# Mutating a minibinder against ribonuclease VapC

The target is ribonuclease VapC from Candidatus Uhrbacteria, possibly just one domain of it.

Target sequence: MTYLLDTDVVIDHLRKRQRLHDEVIATGCGISMLSWGELAYGAQKSSFPETSMAVVDDFLRENGVALVELSREIMRAYAHERARLEKKGEGLDQFDLLIAATALAHSLILVTRNTKHFSRIEGLRLAGE

Starting binder: MTLFEYFSKLSDDELIFYAKKYFKEKNEKTYLIIYNVLKSKGYSVFSDFLYIVFEDHFDEFGN

Predicted starting complex, target first:
Amino acid sequence: MTYLLDTDVVIDHLRKRQRLHDEVIATGCGISMLSWGELAYGAQKSSFPETSMAVVDDFLRENGVALVELSREIMRAYAHERARLEKKGEGLDQFDLLIAATALAHSLILVTRNTKHFSRIEGLRLAGE
Amino acid sequence: MTLFEYFSKLSDDELIFYAKKYFKEKNEKTYLIIYNVLKSKGYSVFSDFLYIVFEDHFDEFGN
């Protein structure tokens, strides 16, 4: 597994706004539990919640997208980065911090539309689009 | 005969018609049956055919 997909990249793919590159899928990718939670929330808001959840689950399965569980290692990275950014007055949303911490703990490249936003995270590797 | 068995015998164009009909009628249970029929035929969620069938659904997804 090389890439961690941010929520916005998955949504853009599912809505046909901007498809994921075949290289990202072929090389190996995952999503954090936080991104899964955001996708599940979107499904619950939709007109057809059960069908929307089936679409999300089928996307993950059909493309071999791993679901990265939370861990003490991820939470340590989260705590470290949250404290560091708060001291600088540059705090980020907790979901974004946990997504970044997942990428840090697993040494993954975060694929996101929001590279400027995540550039504040020390040691995080980023890919746009 | 079940609804699943009934829909499984329909052409792709007929399935698209009914999927759009039941989406507009807010009949999720029947819409989901059609989705599962298309899945059982081996179509991926992101094939051009399946995307067309669920076009309105995808536009609402991920709000």
């Amino acid at each position: 597994m090389t890439y961690l997909l941010d929520t916005d990249v998955v949504i853009d793919h599912l809505r046909k706004r901007q498809r994921l590159h075949d290289e990202v899928i072929a090389t190996g990718c995952g999503i954090s539990m936080l991104s899964w939670g955001e996708l599940a929330y979107g499904a619950q808001k939709s007109s057809f919640p059960e069908t929307s959840m089936a679409v999300v689950d089928d996307f993950l399965r059909e493309n071999g997208v791993a679901l990265v569980e939370l861990s003490r290692e991820i939470m340590r990275a989260y705590a470290h980065e949250r404290a560091r950014l708060e001291k600088k007055g540059e705090g980020l949303d907790q979901f974004d911090l946990l997504i970044a911490a997942t990428a840090l703990a697993h040494s993954l490249i975060l694929v996101t539309r929001n590279t400027k936003h995540f550039s504040r995270i020390e040691g995080l590797r980023l890919a746009g689009e | 005969m079940t609804l699943f068995e009934y829909f499984s015998k329909l052409s792709d164009d007929e399935l698209i018609f009914y999927a759009k009909k039941y989406f507009k009628e807010k009949n999720e249970k029947t819409y989901l049956i059609i989705y599962n029929v298309l899945k059982s035929k081996g179509y991926s969620v992101f094939s051009d055919f399946l995307y067309i069938v669920f076009e309105d659904h995808f536009d609402e997804f991920g709000n």

Every structure and every effect on binding here is a computer prediction of the interface, not a measurement.

## N36K + K39R

Q: Does N36K + K39R improve the fit with the target?

A: No, predicted binding is about unchanged. Binder position 36 has no steady contact as either residue. On helix 3, K39 forms a salt bridge with target D58, and arginine extends this to target E62, though it still sits near the positive target R61. The extra pairing brings no evident gain, so the starting design remains the template, the best design so far.

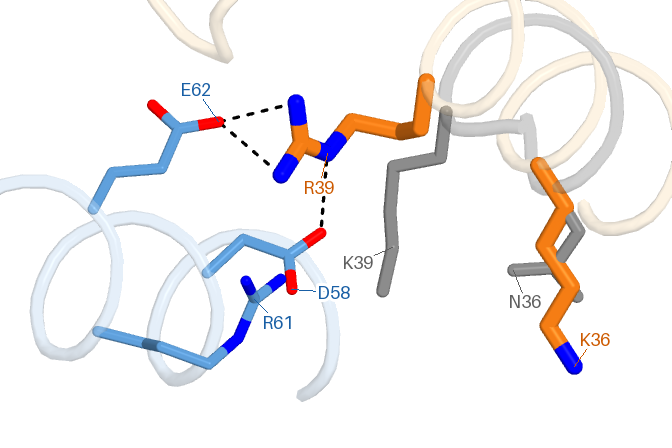
Binder mutations K39R and N36K with target D58, R61 and E62; old side chains are gray, new ones orange and target residues blue. Throughout, dashed lines are the polar contacts of just the one model drawn; the text counts only contacts that most of the models share.

## E28I + S44G

Q: Is E28I + S44G bad news for binding?

A: Yes, it is predicted to be far worse. Binder E28, on helix 3, packs against target F48 and E50 and hydrogen-bonds to the backbone of target E50 and T51, bonds an isoleucine side chain cannot make. Binder loop residue S44 only grazes target E62. The mutant cannot be placed reliably, so its contacts are unknown.

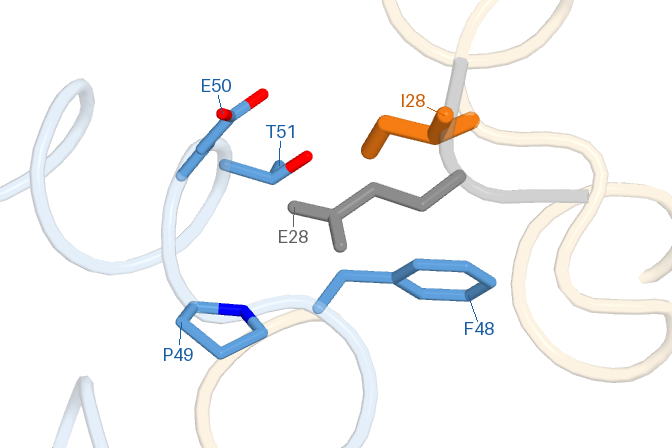
Binder mutation E28I with target F48, P49, E50 and T51.

## E28P + Y31H

Q: Does E28P + Y31H leave binding intact?

A: No, it impairs predicted binding. Proline gives up the hydrogen bonding of binder E28 and may disturb helix 3, while histidine offers less surface than binder Y31, which rests on target F48 and T51. With no trustworthy pose, either explanation is tentative.

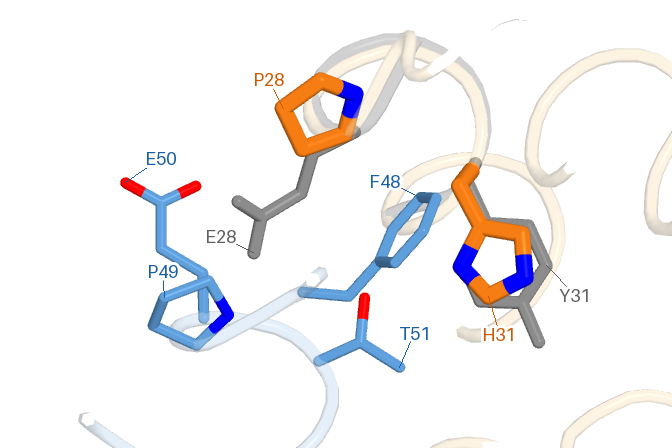
Binder mutations E28P and Y31H with target F48, P49, E50 and T51.

## K39R + S44T + F46G

Q: Would K39R + S44T + F46G make the binder better?

A: Probably, yes, and by a large predicted margin. Binder R39 again pairs with target D58 and E62, and T44 packs against that E62 where serine barely reached. Binder F46 lay against target H13, L14 and F59; glycine trades that packing for a backbone hydrogen bond to target K16, perhaps letting the loop settle closer. K39R brought no gain alongside N36K, which hints at the loop mutations, but none is isolated. All three enter the template.

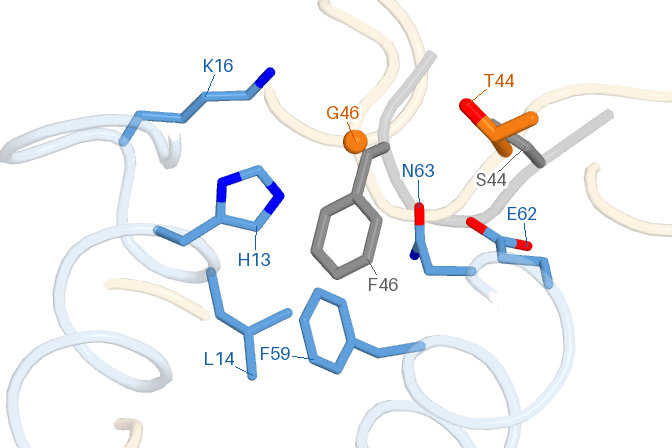
Binder mutations F46G and S44T with target H13, L14, K16, F59 and E62.

## Y18K + L32E + F58L

Q: Is my colleague right that Y18K + L32E + F58L binds more poorly than the template?

A: Yes, the prediction is far poorer. Binder L32, on helix 3, packs against target T51; glutamate loses that contact and brings a probably unwelcome negative charge near target E50. On helix 4, leucine keeps the contact binder F58 makes with target V55. Binder position 18 has no steady target contact before or after.

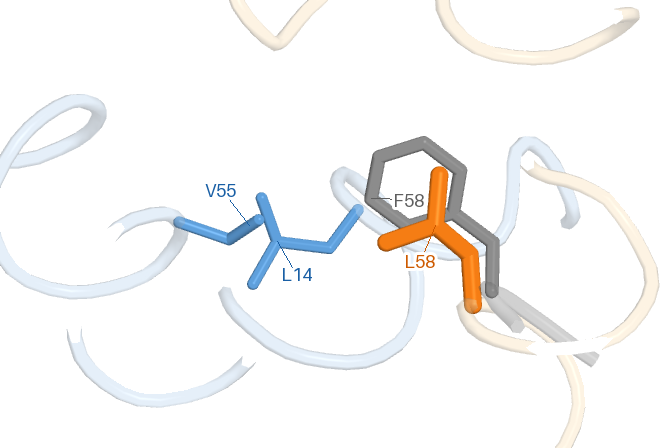
Binder mutation F58L with target L14 and V55.

## L32E + I52D + F58L

Q: Would L32E + I52D + F58L hurt how the binder sticks?

A: Yes, it is predicted to hurt. Binder E32 again sits near target E50, and L58 still meets target V55. Binder I52 had no steady contact, and aspartate only brushes target K16. Both mutants carrying L32E + F58L fall behind, which casts suspicion on the pair without separating them.

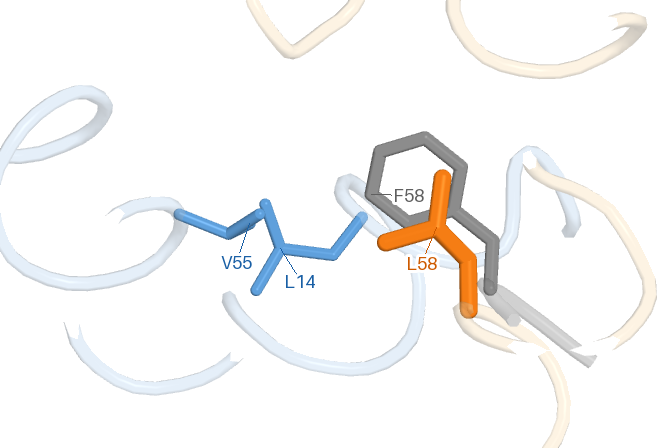
Binder mutation F58L with target L14 and V55.

## Y31W + D59E

Q: Does Y31W + D59E improve complementarity at the interface?

A: No, predicted binding worsens sharply. Tryptophan at binder position 31 keeps target F48 but loses target T51, perhaps because the larger ring fits poorly. On helix 4, binder E59 retains aspartate's backbone hydrogen bond to target R15 and adds a salt bridge with target R17. The contacts make Y31W the likelier culprit.

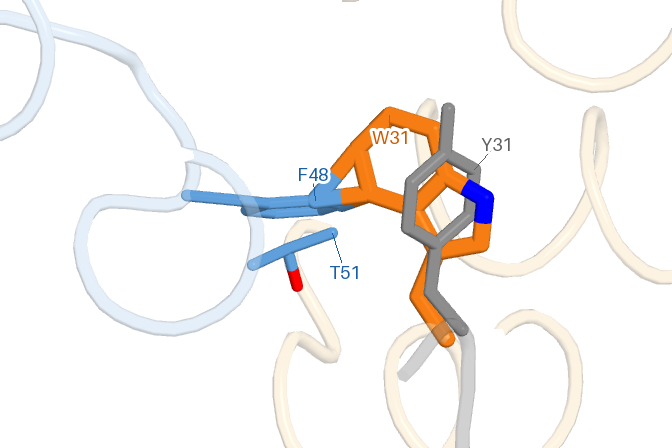
Binder mutation Y31W with target F48 and T51.

## H57L + D59E

Q: May I ask whether H57L + D59E is bad news for binding?

A: No, it is very good news in the prediction. Binder H57, on helix 4, packed against target T51 and S52 and hydrogen-bonded to the serine. Leucine instead lies against target F48 and T51, a plausible home for a nonpolar side chain. Binder E59 exchanges a backbone hydrogen bond for salt bridges with target R15 and R17. Both mutations join the template.

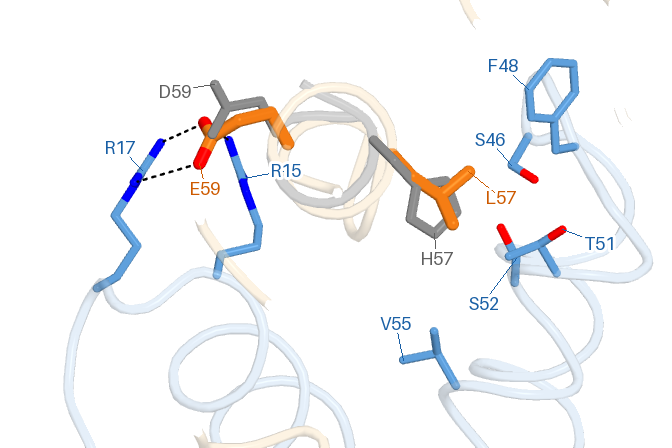
Binder mutations H57L and D59E with target R15, R17, F48, T51 and S52.

## F58Y + F61Q

Q: Does binding survive F58Y + F61Q?

A: No, it is predicted to suffer badly. Binder F58 now touches target L14 and V55, and tyrosine keeps only the valine. Binder F61, in the closing loop, packs against target R15, S52, V55 and V56; glutamine retains just the backbone hydrogen bond to that arginine. This largely hydrophobic patch seems ill suited to polar replacements.

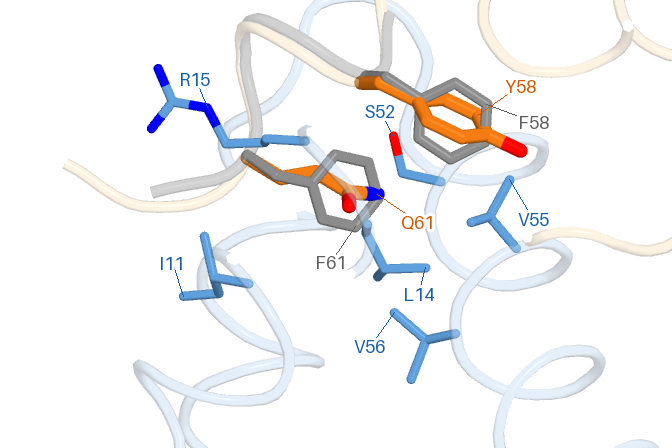
Binder mutations F61Q and F58Y with target L14, R15, S52, V55 and V56.

## T44Y + V45I

Q: Would T44Y + V45I improve the binder?

A: Probably not; predicted binding looks unchanged. Binder I45 matches valine, packing against target V55, D58, F59 and E62 and keeping its backbone hydrogen bond to the glutamate. Binder Y44 has only a glancing contact with target E62, so threonine's closer packing appears dispensable. The template stays.

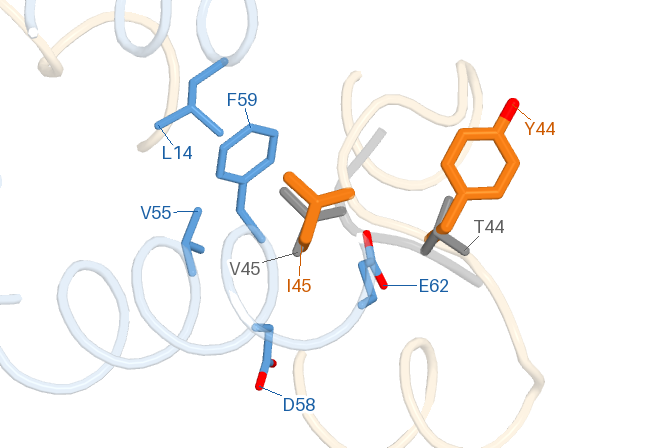
Binder mutations V45I and T44Y with target V55, D58, F59 and E62.

## K26W + D48Q + Y51Q

Q: My colleague thinks K26W + D48Q + Y51Q binds more poorly than the template. Is that true?

A: Yes, much more poorly by prediction. On helix 4, binder D48 forms a salt bridge with target K16, and Y51 packs against target R15 and K16. Glutamines remove both the charge and the ring. Tryptophan adds bulk where binder loop residue K26 skims target F48. No dependable pose emerges to show which matters.

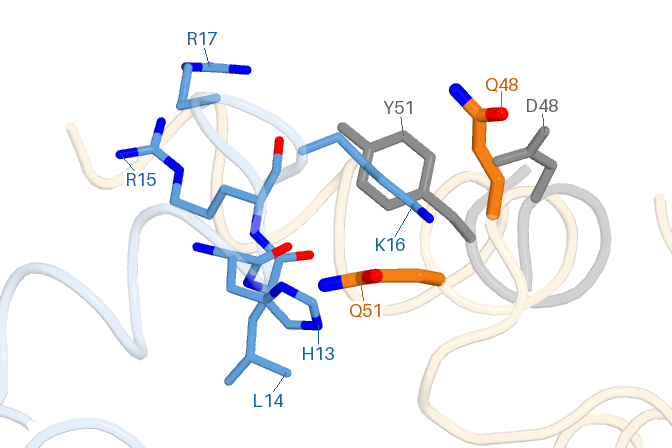
Binder mutations Y51Q and D48Q, laid onto the template's pose, with target R15, K16 and R17.

## E59D + N63Q

Q: Would E59D + N63Q weaken the binder's grip?

A: No, likely no real effect on predicted binding. Binder D59 loses the salt bridges with target R15 and R17 and regains its backbone hydrogen bond to the former. Binder Q63, like asparagine, bonds through its backbone to target K45. Since undoing D59E appears to cost little, H57L probably supplied most of their joint gain. The template is kept.

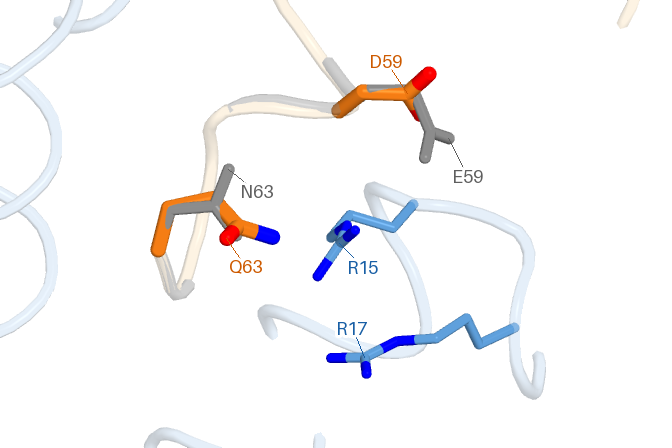
Binder mutations E59D and N63Q with target R15 and R17.

## Y43W + D48E

Q: Does Y43W + D48E give a better match to the target?

A: No, predicted binding stays about level, and the template stands. Binder loop position 43 has no steady contact with either ring. Binder E48 keeps the negative charge but hardly reaches target K16, suggesting that aspartate's salt bridge is not essential.

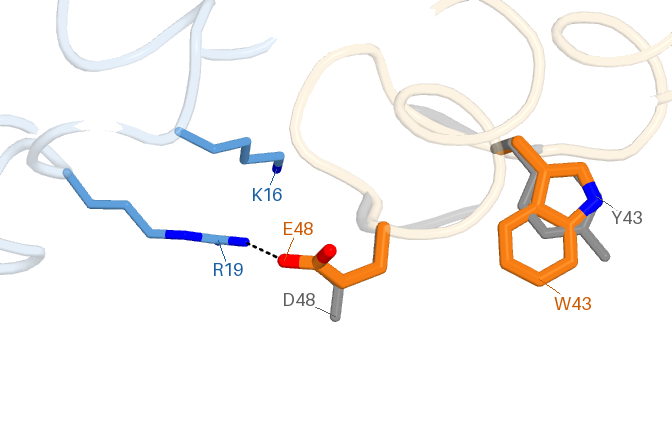
Binder mutations D48E and Y43W with target K16 and R19.

## E28L + E59Q

Q: Is E28L + E59Q bad news for the binder?

A: Yes, predicted binding falls steeply, and the mutant finds no convincing pose. Leucine cannot reproduce the hydrogen bonds from binder E28 to target E50 and T51. Glutamine removes the charge behind binder E59's salt bridges, but those looked expendable in E59D + N63Q, so E28L is the stronger suspect.

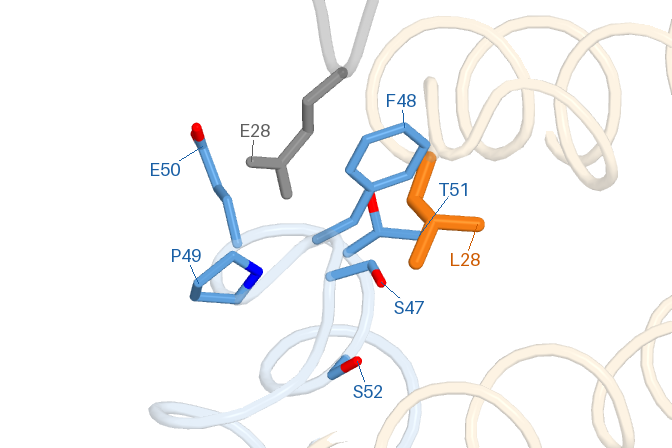
Binder mutation E28L, laid onto the template's pose, with target F48, E50 and T51.

## F23K + R39K + L57F

Q: Does F23K + R39K + L57F preserve binding?

A: No, predicted binding is greatly impaired. Binder F23, on helix 2, covers target S47 and F48, and lysine keeps only the latter. Binder F57 touches target T51 and S52, losing leucine's contact with target F48. Binder K39 still pairs with target D58 and E62, so poorer packing around target F48 is the more plausible cause.

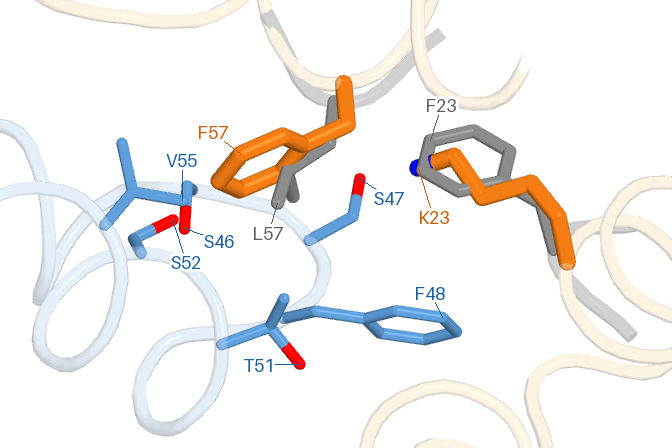
Binder mutations L57F and F23K with target S47, F48, T51 and S52.

## E28R + F61W

Q: Would E28R + F61W make a better binder?

A: Probably not; the prediction looks far worse. Binder R28 removes the like-charge encounter with target E50 and packs against target S47, F48 and P49, but loses glutamate's hydrogen bonds. Binder W61 gains target L14 and a hydrogen bond to target S52, while losing target V55 and the backbone bond to target R15. Either mutation could be responsible.

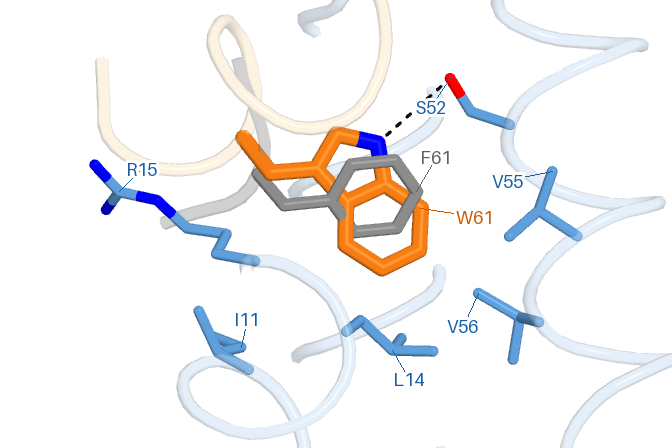
Binder mutation F61W with target L14, R15, S52, V55 and V56.

## The best design

The best design carries K39R + S44T + F46G + H57L + D59E. It is predicted to bind far better than the start, with a confidently modelled interface.

Final binder: MTLFEYFSKLSDDELIFYAKKYFKEKNEKTYLIIYNVLRSKGYTVGSDFLYIVFEDLFEEFGN

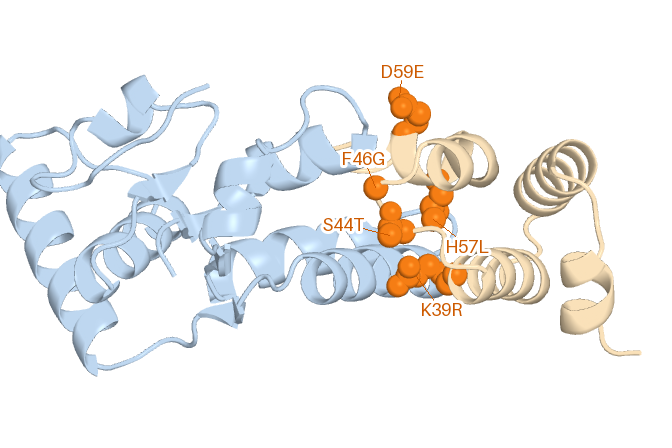
The final complex, with the target pale blue, the binder pale orange and side chains that differ from the start as orange spheres.

## What this target wants

Around target F48 and T51, the predictions favor nonpolar and aromatic packing from binder F23, Y31, L32 and L57. They also favor binder E28, apparently for its hydrogen bonds and despite nearby target E50: every mutant replacing it fares worse, though each carries another mutation.

Against target L14, V55 and V56, they favor phenylalanines at binder positions 58 and 61. Along the target helix bearing D58 and E62, the best design uses binder Y35, R39 and V45, with isoleucine tolerated at 45 and glycine following at 46. Binder Y51 rests on target R15 and K16, while either acidic residue seems acceptable at binder positions 48 and 59.

The predictions argue against an acid at binder position 32, larger rings at 31, 57 or 61, and polar replacements in the hydrophobic patches, although these were all tried only in combination. Extra salt bridges do not by themselves promise better predicted binding.